Scientist: The target is an ArsR family DNA-binding transcriptional regulator from Pseudomonadota, possibly one domain of it. The binder is a 70-residue, three-helix minibinder.

Target: MTQLQVRRTEAANACIEVLDTAFFNALCEPVRVQLVRALVLQGEADIQTIAAGFKQDRSVISRHLQVLEKAGIVFSTKTGRHQIFQLNGPEIVERMEAMLRLMRTLVPICCPGR

Starting binder: MSEEELKILELMQKMLKYFDEAEKNGIDPLVAWVGFLDMMEKEASDDKEYKKFFKNFPKFLKELLKELKK

Predicted complex (target, then binder):
Amino acid sequence: MTQLQVRRTEAANACIEVLDTAFFNALCEPVRVQLVRALVLQGEADIQTIAAGFKQDRSVISRHLQVLEKAGIVFSTKTGRHQIFQLNGPEIVERMEAMLRLMRTLVPICCPGR
Amino acid sequence: MSEEELKILELMQKMLKYFDEAEKNGIDPLVAWVGFLDMMEKEASDDKEYKKFFKNFPKFLKELLKELKK
Repeated sequence: MTQLQVRRTEAANACIEVLDTAFFNALCEPVRVQLVRALVLQGEADIQTIAAGFKQDRSVISRHLQVLEKAGIVFSTKTGRHQIFQLNGPEIVERMEAMLRLMRTLVPICCPGR
Repeated sequence: MSEEELKILELMQKMLKYFDEAEKNGIDPLVAWVGFLDMMEKEASDDKEYKKFFKNFPKFLKELLKELKK
């Protein structure tokens, strides 16, 4: 393997690690995409405010938010009795951009006829 | 290449076109990303197809990379 090939492989592996499964698994449930959208619209909110817009009960919404938090898509802070959730915008954008960079590398190579 | 793999590649091309246009038009990257996810949810034929894409997409990218190393 050439030195250039080694560096390309290492860069690709680093991009794949940034895209790794926690991020994609967190978004594999449509309700979690809907939660992300709600937080874009509201900015920040506690569980009661978020859950008011959903059919699922508060405990189900809380578990979905915890999955998003573990994946780095949301974060929360406590203010007294309330846990306030917000989007982790910089993390989301970084992960999206890593995915796009990898796709830009792969799509031209994987066209029909290759 | 399988029919499923061709569909994923076609979607990747559409994704790149979508995000390239959003960037050229000065759309906030976070807004563009969330809008794309909304489109994916609404256009999936069912929740099962939607879930399958998000679970398998990173694995597909890793497999393509392995093939390039050969």

What is the site like?

Colleague: Mostly helical and hydrophobic, including the target's Phe24, Leu27, Ile92, Met96 and Met103, with charges at Glu29, Arg37 and Arg104. All structures and outcomes here are model predictions, so experiments might disagree.

Scientist: Each step mutates the parent sequence, the best binder so far. Would tryptophan 33 to valine with phenylalanine 54 to methionine compromise its hold?

Colleague: Unlikely; the predicted hold tightens, and both mutations carry forward. In helix 2, Val33 keeps the target's Ile92 and Met96 but loses Phe23, Leu27 and Val36. In helix 3, flexible Met54 adds the target's Phe24 to Leu27 and Cys28. Either could be responsible.

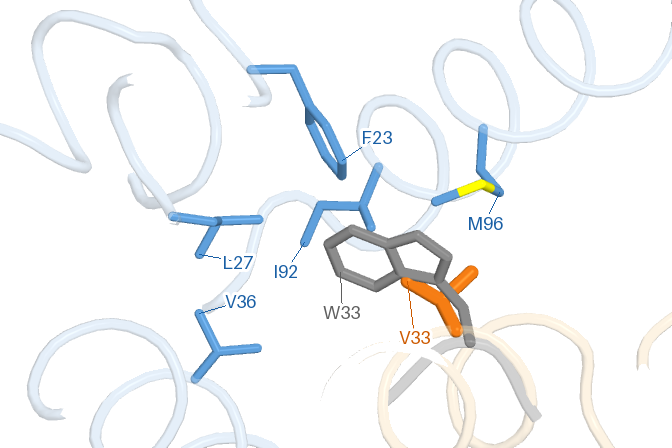
Tryptophan 33 to valine near target Phe23, Leu27 and Ile92, with the old side chain gray, the new orange and target residues blue. In every panel, a dashed line is a polar contact in that particular model; a bond that most other predictions lack is treated as absent in the text.

Scientist: Does phenylalanine 19 to methionine with lysine 69 to methionine improve recognition?

Colleague: No; predicted recognition is about the same, so the parent stays. In helix 1, Met19 keeps the target's Leu100 but loses Met96. Near the binder's end, Met69 trades a hydrogen bond to target Asn13 for packing against Arg8.

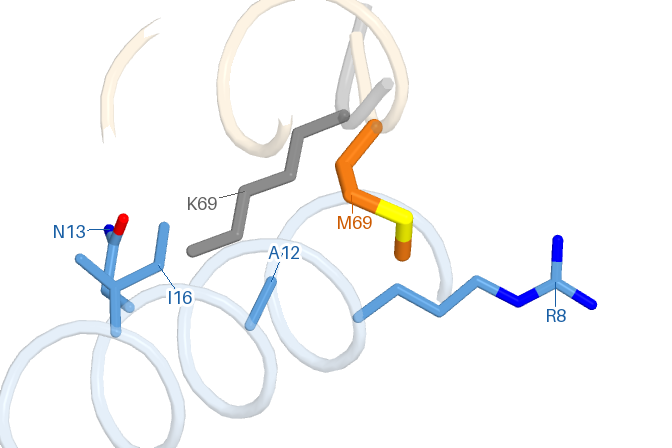
Lysine 69 to methionine near target Arg8 and Asn13.

Scientist: What does phenylalanine 57 to tryptophan with proline 58 to valine do to affinity?

Colleague: It lowers predicted affinity. Trp57 retains the target's Met103 but loses Phe24 and Met99, while Val58 leaves target Thr21 and Phe24 for Leu19. Uncovering that hydrophobic Phe24 ring may be the cost.

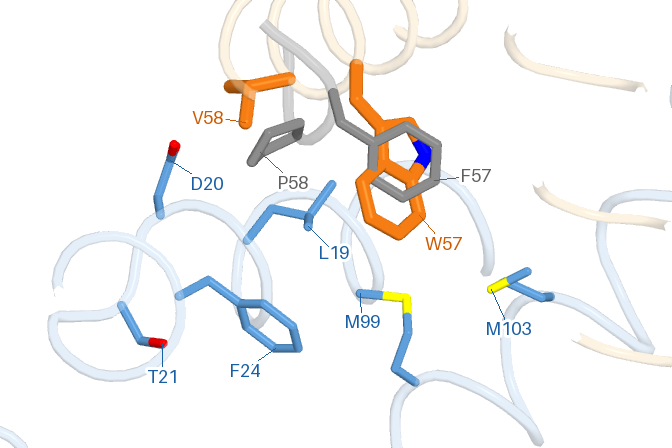
Phenylalanine 57 to tryptophan and proline 58 to valine near target Leu19, Phe24 and Met103.

Scientist: Rank proline 58 to histidine plus lysine 69 to leucine against the parent.

Colleague: The variant is predicted to bind more strongly and becomes the parent. His58 keeps the target's Thr21 and Phe24, while Leu69 gives up the bond to target Asn13 and only grazes Arg8 and Ala12. These contacts explain little; removing proline may help helix 3.

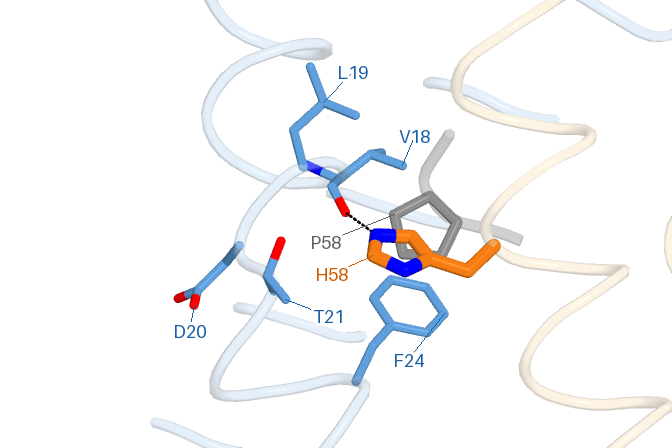
Proline 58 to histidine near target Thr21 and Phe24.

Scientist: Characterise the effect of leucine 37 to methionine with lysine 62 to leucine.

Colleague: Neutral in the predictions, so neither is kept. Position 37 still rests against the target's Leu27, and position 62 against its Leu19. Nonpolar carbon apparently serves in both places, including lysine's stem.

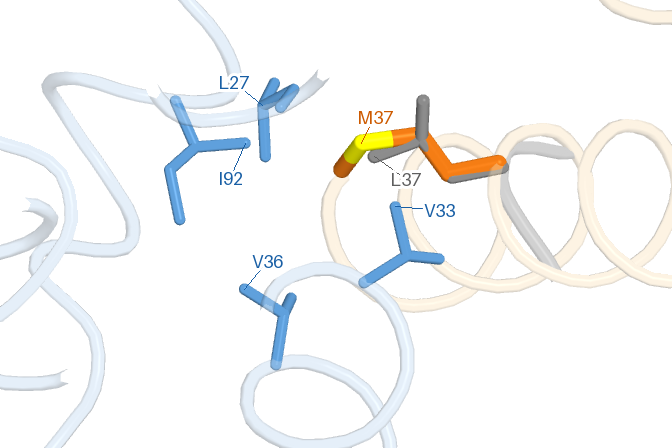
Leucine 37 to methionine near target Leu27 and Val33.

Scientist: Does valine 33 to methionine with tyrosine 50 to leucine tend to improve or spoil binding?

Colleague: It spoils predicted binding badly. Met33 meets the same target residues as valine. Leu50 stays beside the target's Cys28 and Pro30, but loses target Val33 and, lacking a hydroxyl, the hydrogen bond to Leu27's backbone. That makes losing tyrosine the likelier cause.

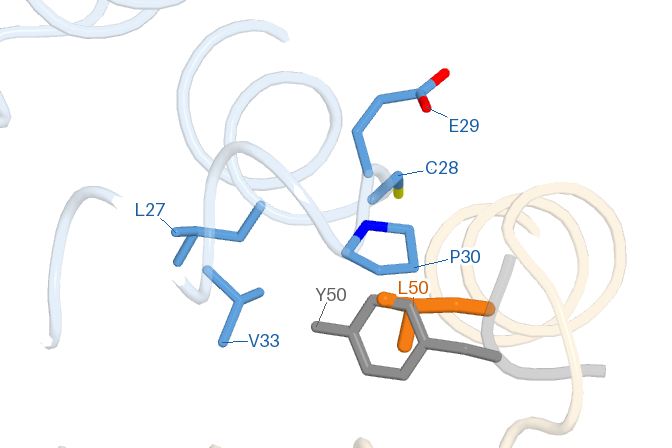
Tyrosine 50 to leucine near target Leu27, Cys28 and Pro30.

Scientist: Would valine 33 to phenylalanine with leucine 37 to valine compromise the hold?

Colleague: Yes, severely, according to the predictions. Phe33 reaches only the target's Ile92 and Met96, as valine does. The shorter Val37 trades target Leu27 for target Val33, and the binder's Leu30 loses target Val40 and Leu87, suggesting helix 2 sits less snugly.

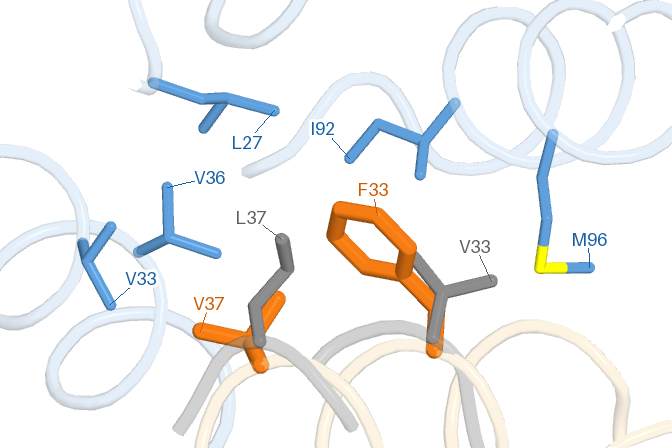
Valine 33 to phenylalanine and leucine 37 to valine near target Leu27, Ile92 and Met96.

Scientist: Does leucine 37 to glutamate with lysine 51 to tyrosine improve recognition?

Colleague: No, predicted recognition is far worse. Glu37 loses the target's Leu27 and brings charge to a greasy patch. Tyr51 lies against target Cys28 and Glu29 but cannot form lysine's salt bridge with Glu29. Both plausibly hurt.

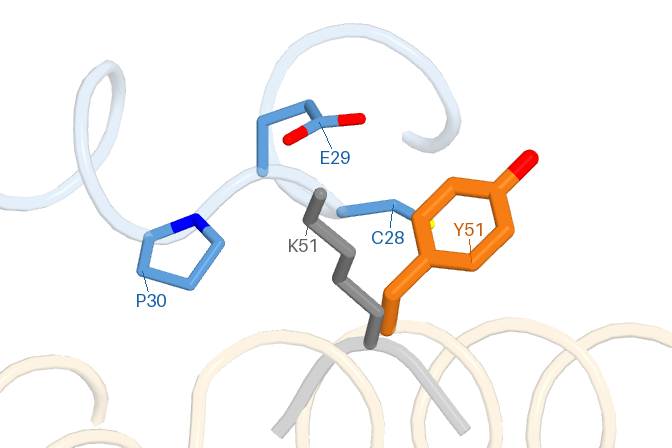
Lysine 51 to tyrosine near target Cys28, Glu29 and Pro30.

Scientist: What does leucine 6 to valine with leucine 30 to glycine do to affinity?

Colleague: Predicted affinity falls sharply. Position 6 merely loses a glancing contact with the target's Arg114. Leu30, however, nestles among target Val40, Leu87, Gly89 and Ile92, whereas glycine only brushes Val93. Emptying that pocket probably dominates.

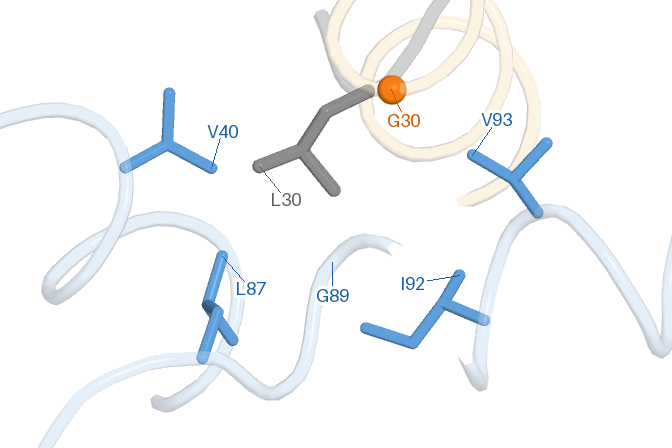
Leucine 30 to glycine near target Val40, Leu87 and Ile92.

Scientist: Which binds more strongly, the parent or leucine 9 to methionine with phenylalanine 19 to leucine?

Colleague: The parent, in the predictions. Met9 adds the target's Cys110 to Cys111, while Leu19 keeps target Leu100 but loses Met96. Methionine at 19 loses that contact too, in a neutral step, so the contacts leave this decline unexplained.

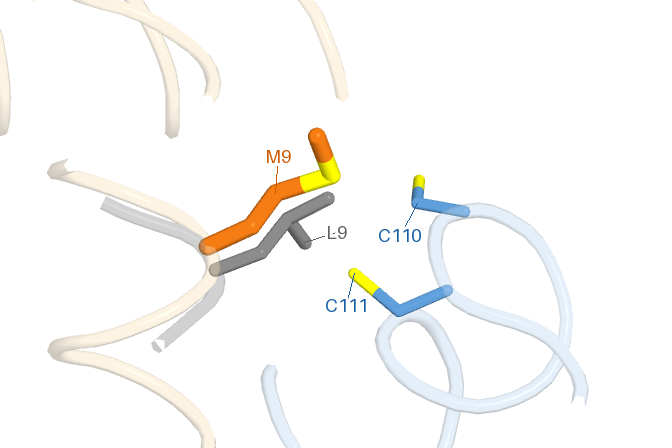
Leucine 9 to methionine near target Cys110 and Cys111.

Scientist: How would you characterise valine 33 to tyrosine with valine 34 to methionine?

Colleague: As strongly unfavourable for predicted binding. Tyr33 gains no partners and brings a hydroxyl into nonpolar surroundings. Met34 keeps the target's Val40 but loses Val36 and Arg37, and the binder's Asp38 also loses contact with Arg37. The pair may displace helix 2.

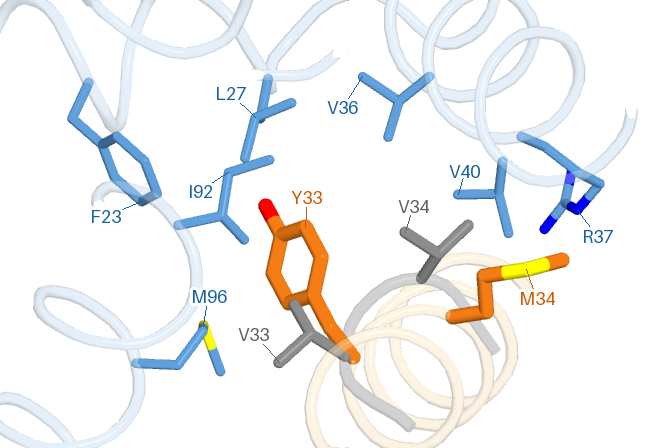
Valine 33 to tyrosine and valine 34 to methionine near target Val36, Arg37, Val40 and Ile92.

Scientist: Does leucine 61 to methionine with lysine 62 to isoleucine help or harm?

Colleague: Seemingly neither; predicted binding holds steady and the parent stays. Met61 exchanges the target's Met99 for Leu19, Leu102 and Met103, while Ile62 loosens its contact with target Leu19. Reaching more residues need not bring a gain.

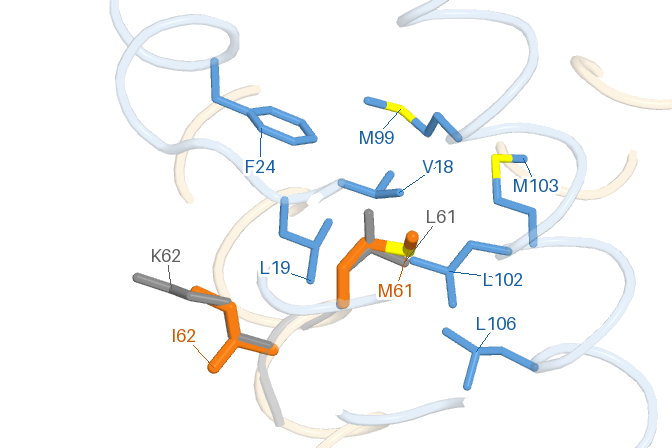
Leucine 61 to methionine and lysine 62 to isoleucine near target Leu19, Met99 and Leu102.

Scientist: Would leucine 16 to glutamine with histidine 58 to tryptophan weaken the hold?

Colleague: Yes, the predicted hold weakens. Leu16 lies against the target's Leu100, Met103 and Arg104, a surface polar glutamine hardly engages. Bulky Trp58 gains target Leu19 and Met99 but drops Thr21, and may crowd the binder's Phe57, which loses target Phe24.

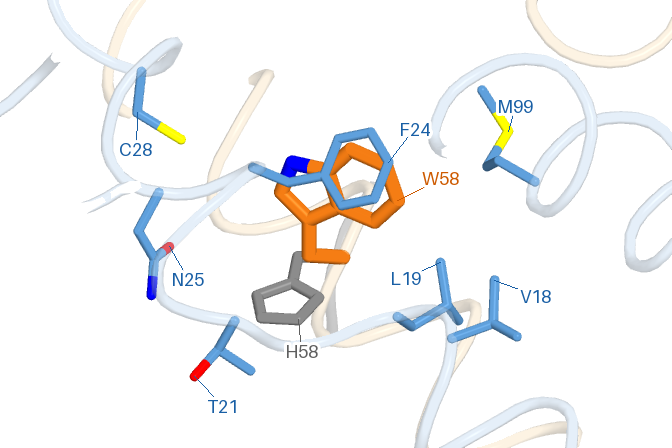
Histidine 58 to tryptophan near target Leu19, Thr21, Phe24 and Met99.

Scientist: Is recognition improved by methionine 15 to isoleucine with leucine 37 to alanine?

Colleague: No, it is predicted to be much poorer. Ile15 keeps the target's Met103 but loses Met96, and little Ala37 cannot reach target Leu27. Valine, glutamate and alanine at 37 all lose that contact in poor variants, while methionine keeps it, so it probably matters.

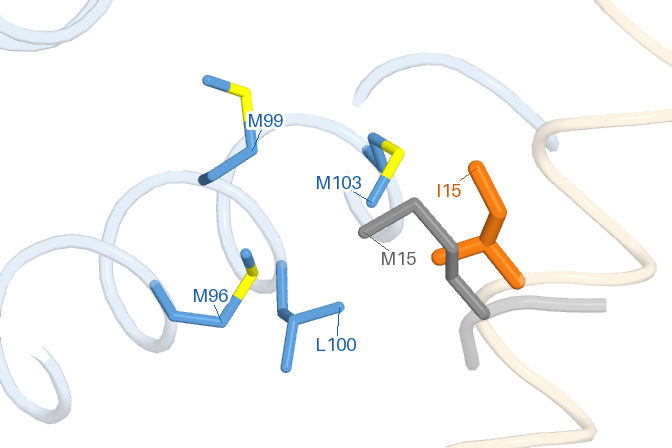
Methionine 15 to isoleucine near target Met96 and Met103.

Scientist: What happens to affinity with methionine 15 to tyrosine and leucine 68 to alanine?

Colleague: Predicted affinity drops. Tyr15 loses the target's Met96 and scarcely meets Met103. Ala68 surrenders packing on target Ala11 and Leu106, and a new backbone hydrogen bond to Arg8 apparently cannot offset these losses.

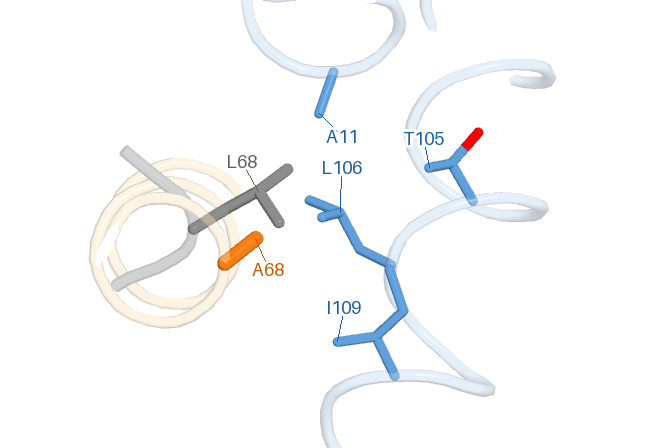
Leucine 68 to alanine near target Ala11 and Leu106.

Scientist: Rank leucine 16 to lysine plus lysine 55 to leucine against the parent.

Colleague: The parent is predicted to bind more strongly. Position 55 touches the target's Cys28 either way. Lys16 loses target Leu100 and Met103 and puts positive charge near Arg104. As with glutamine, lost hydrophobic packing is the probable explanation.

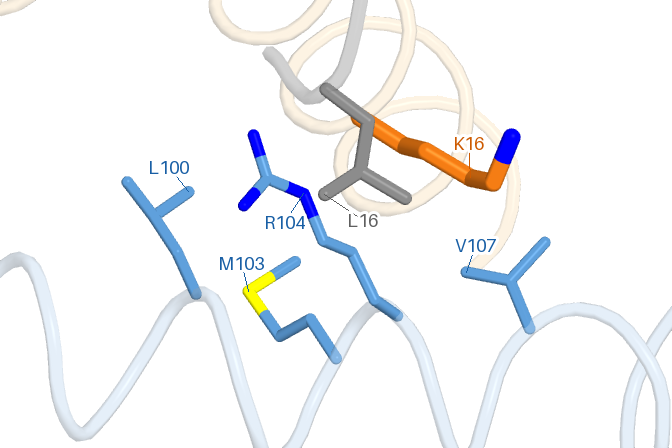
Leucine 16 to lysine near target Leu100, Met103 and Arg104.

Scientist: Characterise valine 33 to phenylalanine with methionine 54 to isoleucine.

Colleague: Favourable: predicted binding improves, and both are kept. Phe33 now adds the target's Phe23, Leu27 and Val36 to Ile92 and Met96, while Ile54 adds target Phe24 to Cys28. Phenylalanine fares much worse alongside the binder's Val37, so its fit seems to depend on its neighbours.

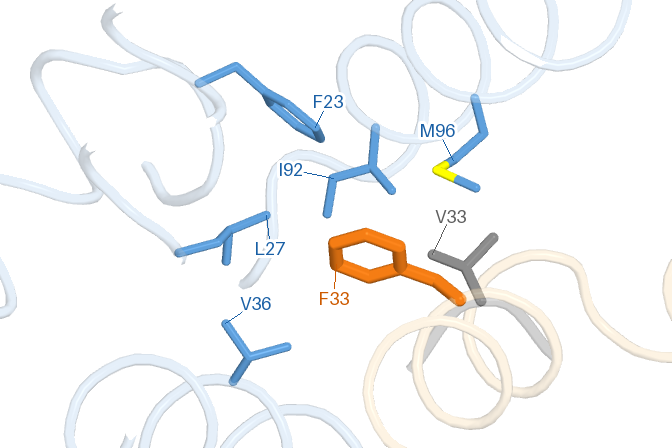
Valine 33 to phenylalanine near target Phe23, Leu27, Val36, Ile92 and Met96.

Scientist: Which design is best overall?

Colleague: That one, with Phe33, Ile54, His58 and Leu69. Its predicted binding is far better than the starting binder's, and its modelled interface is confident.

Final binder: MSEEELKILELMQKMLKYFDEAEKNGIDPLVAFVGFLDMMEKEASDDKEYKKFIKNFHKFLKELLKELLK

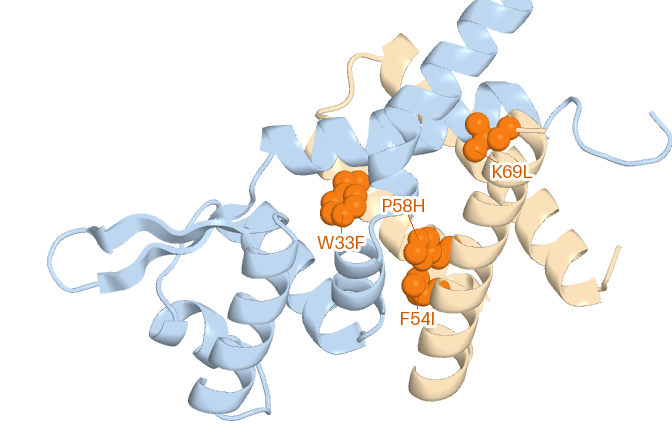
The final complex, with the target pale blue, the binder pale orange and side chains differing from the start as orange spheres.

Scientist: So what does this target want?

Colleague: The predictions favour broad hydrophobic coverage, though paired mutations make individual preferences tentative. Helix 2 does best with Leu30 against target Leu87 and Ile92, Phe33 between target Phe23 and Met96, compact Val34, and leucine or methionine at 37 reaching target Leu27. In helix 1, Met15 and Leu16 cover target Met103. In helix 3, Ile54, Phe57 and His58 surround target Phe24, and Leu68 meets target Leu106.

Favoured polar contacts include the binder's Tyr50 and His58 bonding to the target backbone at Leu27 and Val18, and salt bridges from binder Asp20 to target Arg104, Asp38 and Glu41 to Arg37, and Lys51 to Glu29. The predictions argue against shrinking binder positions 30 or 37, making 16 or 37 polar, placing tryptophan at 57 or 58, and giving up Tyr50.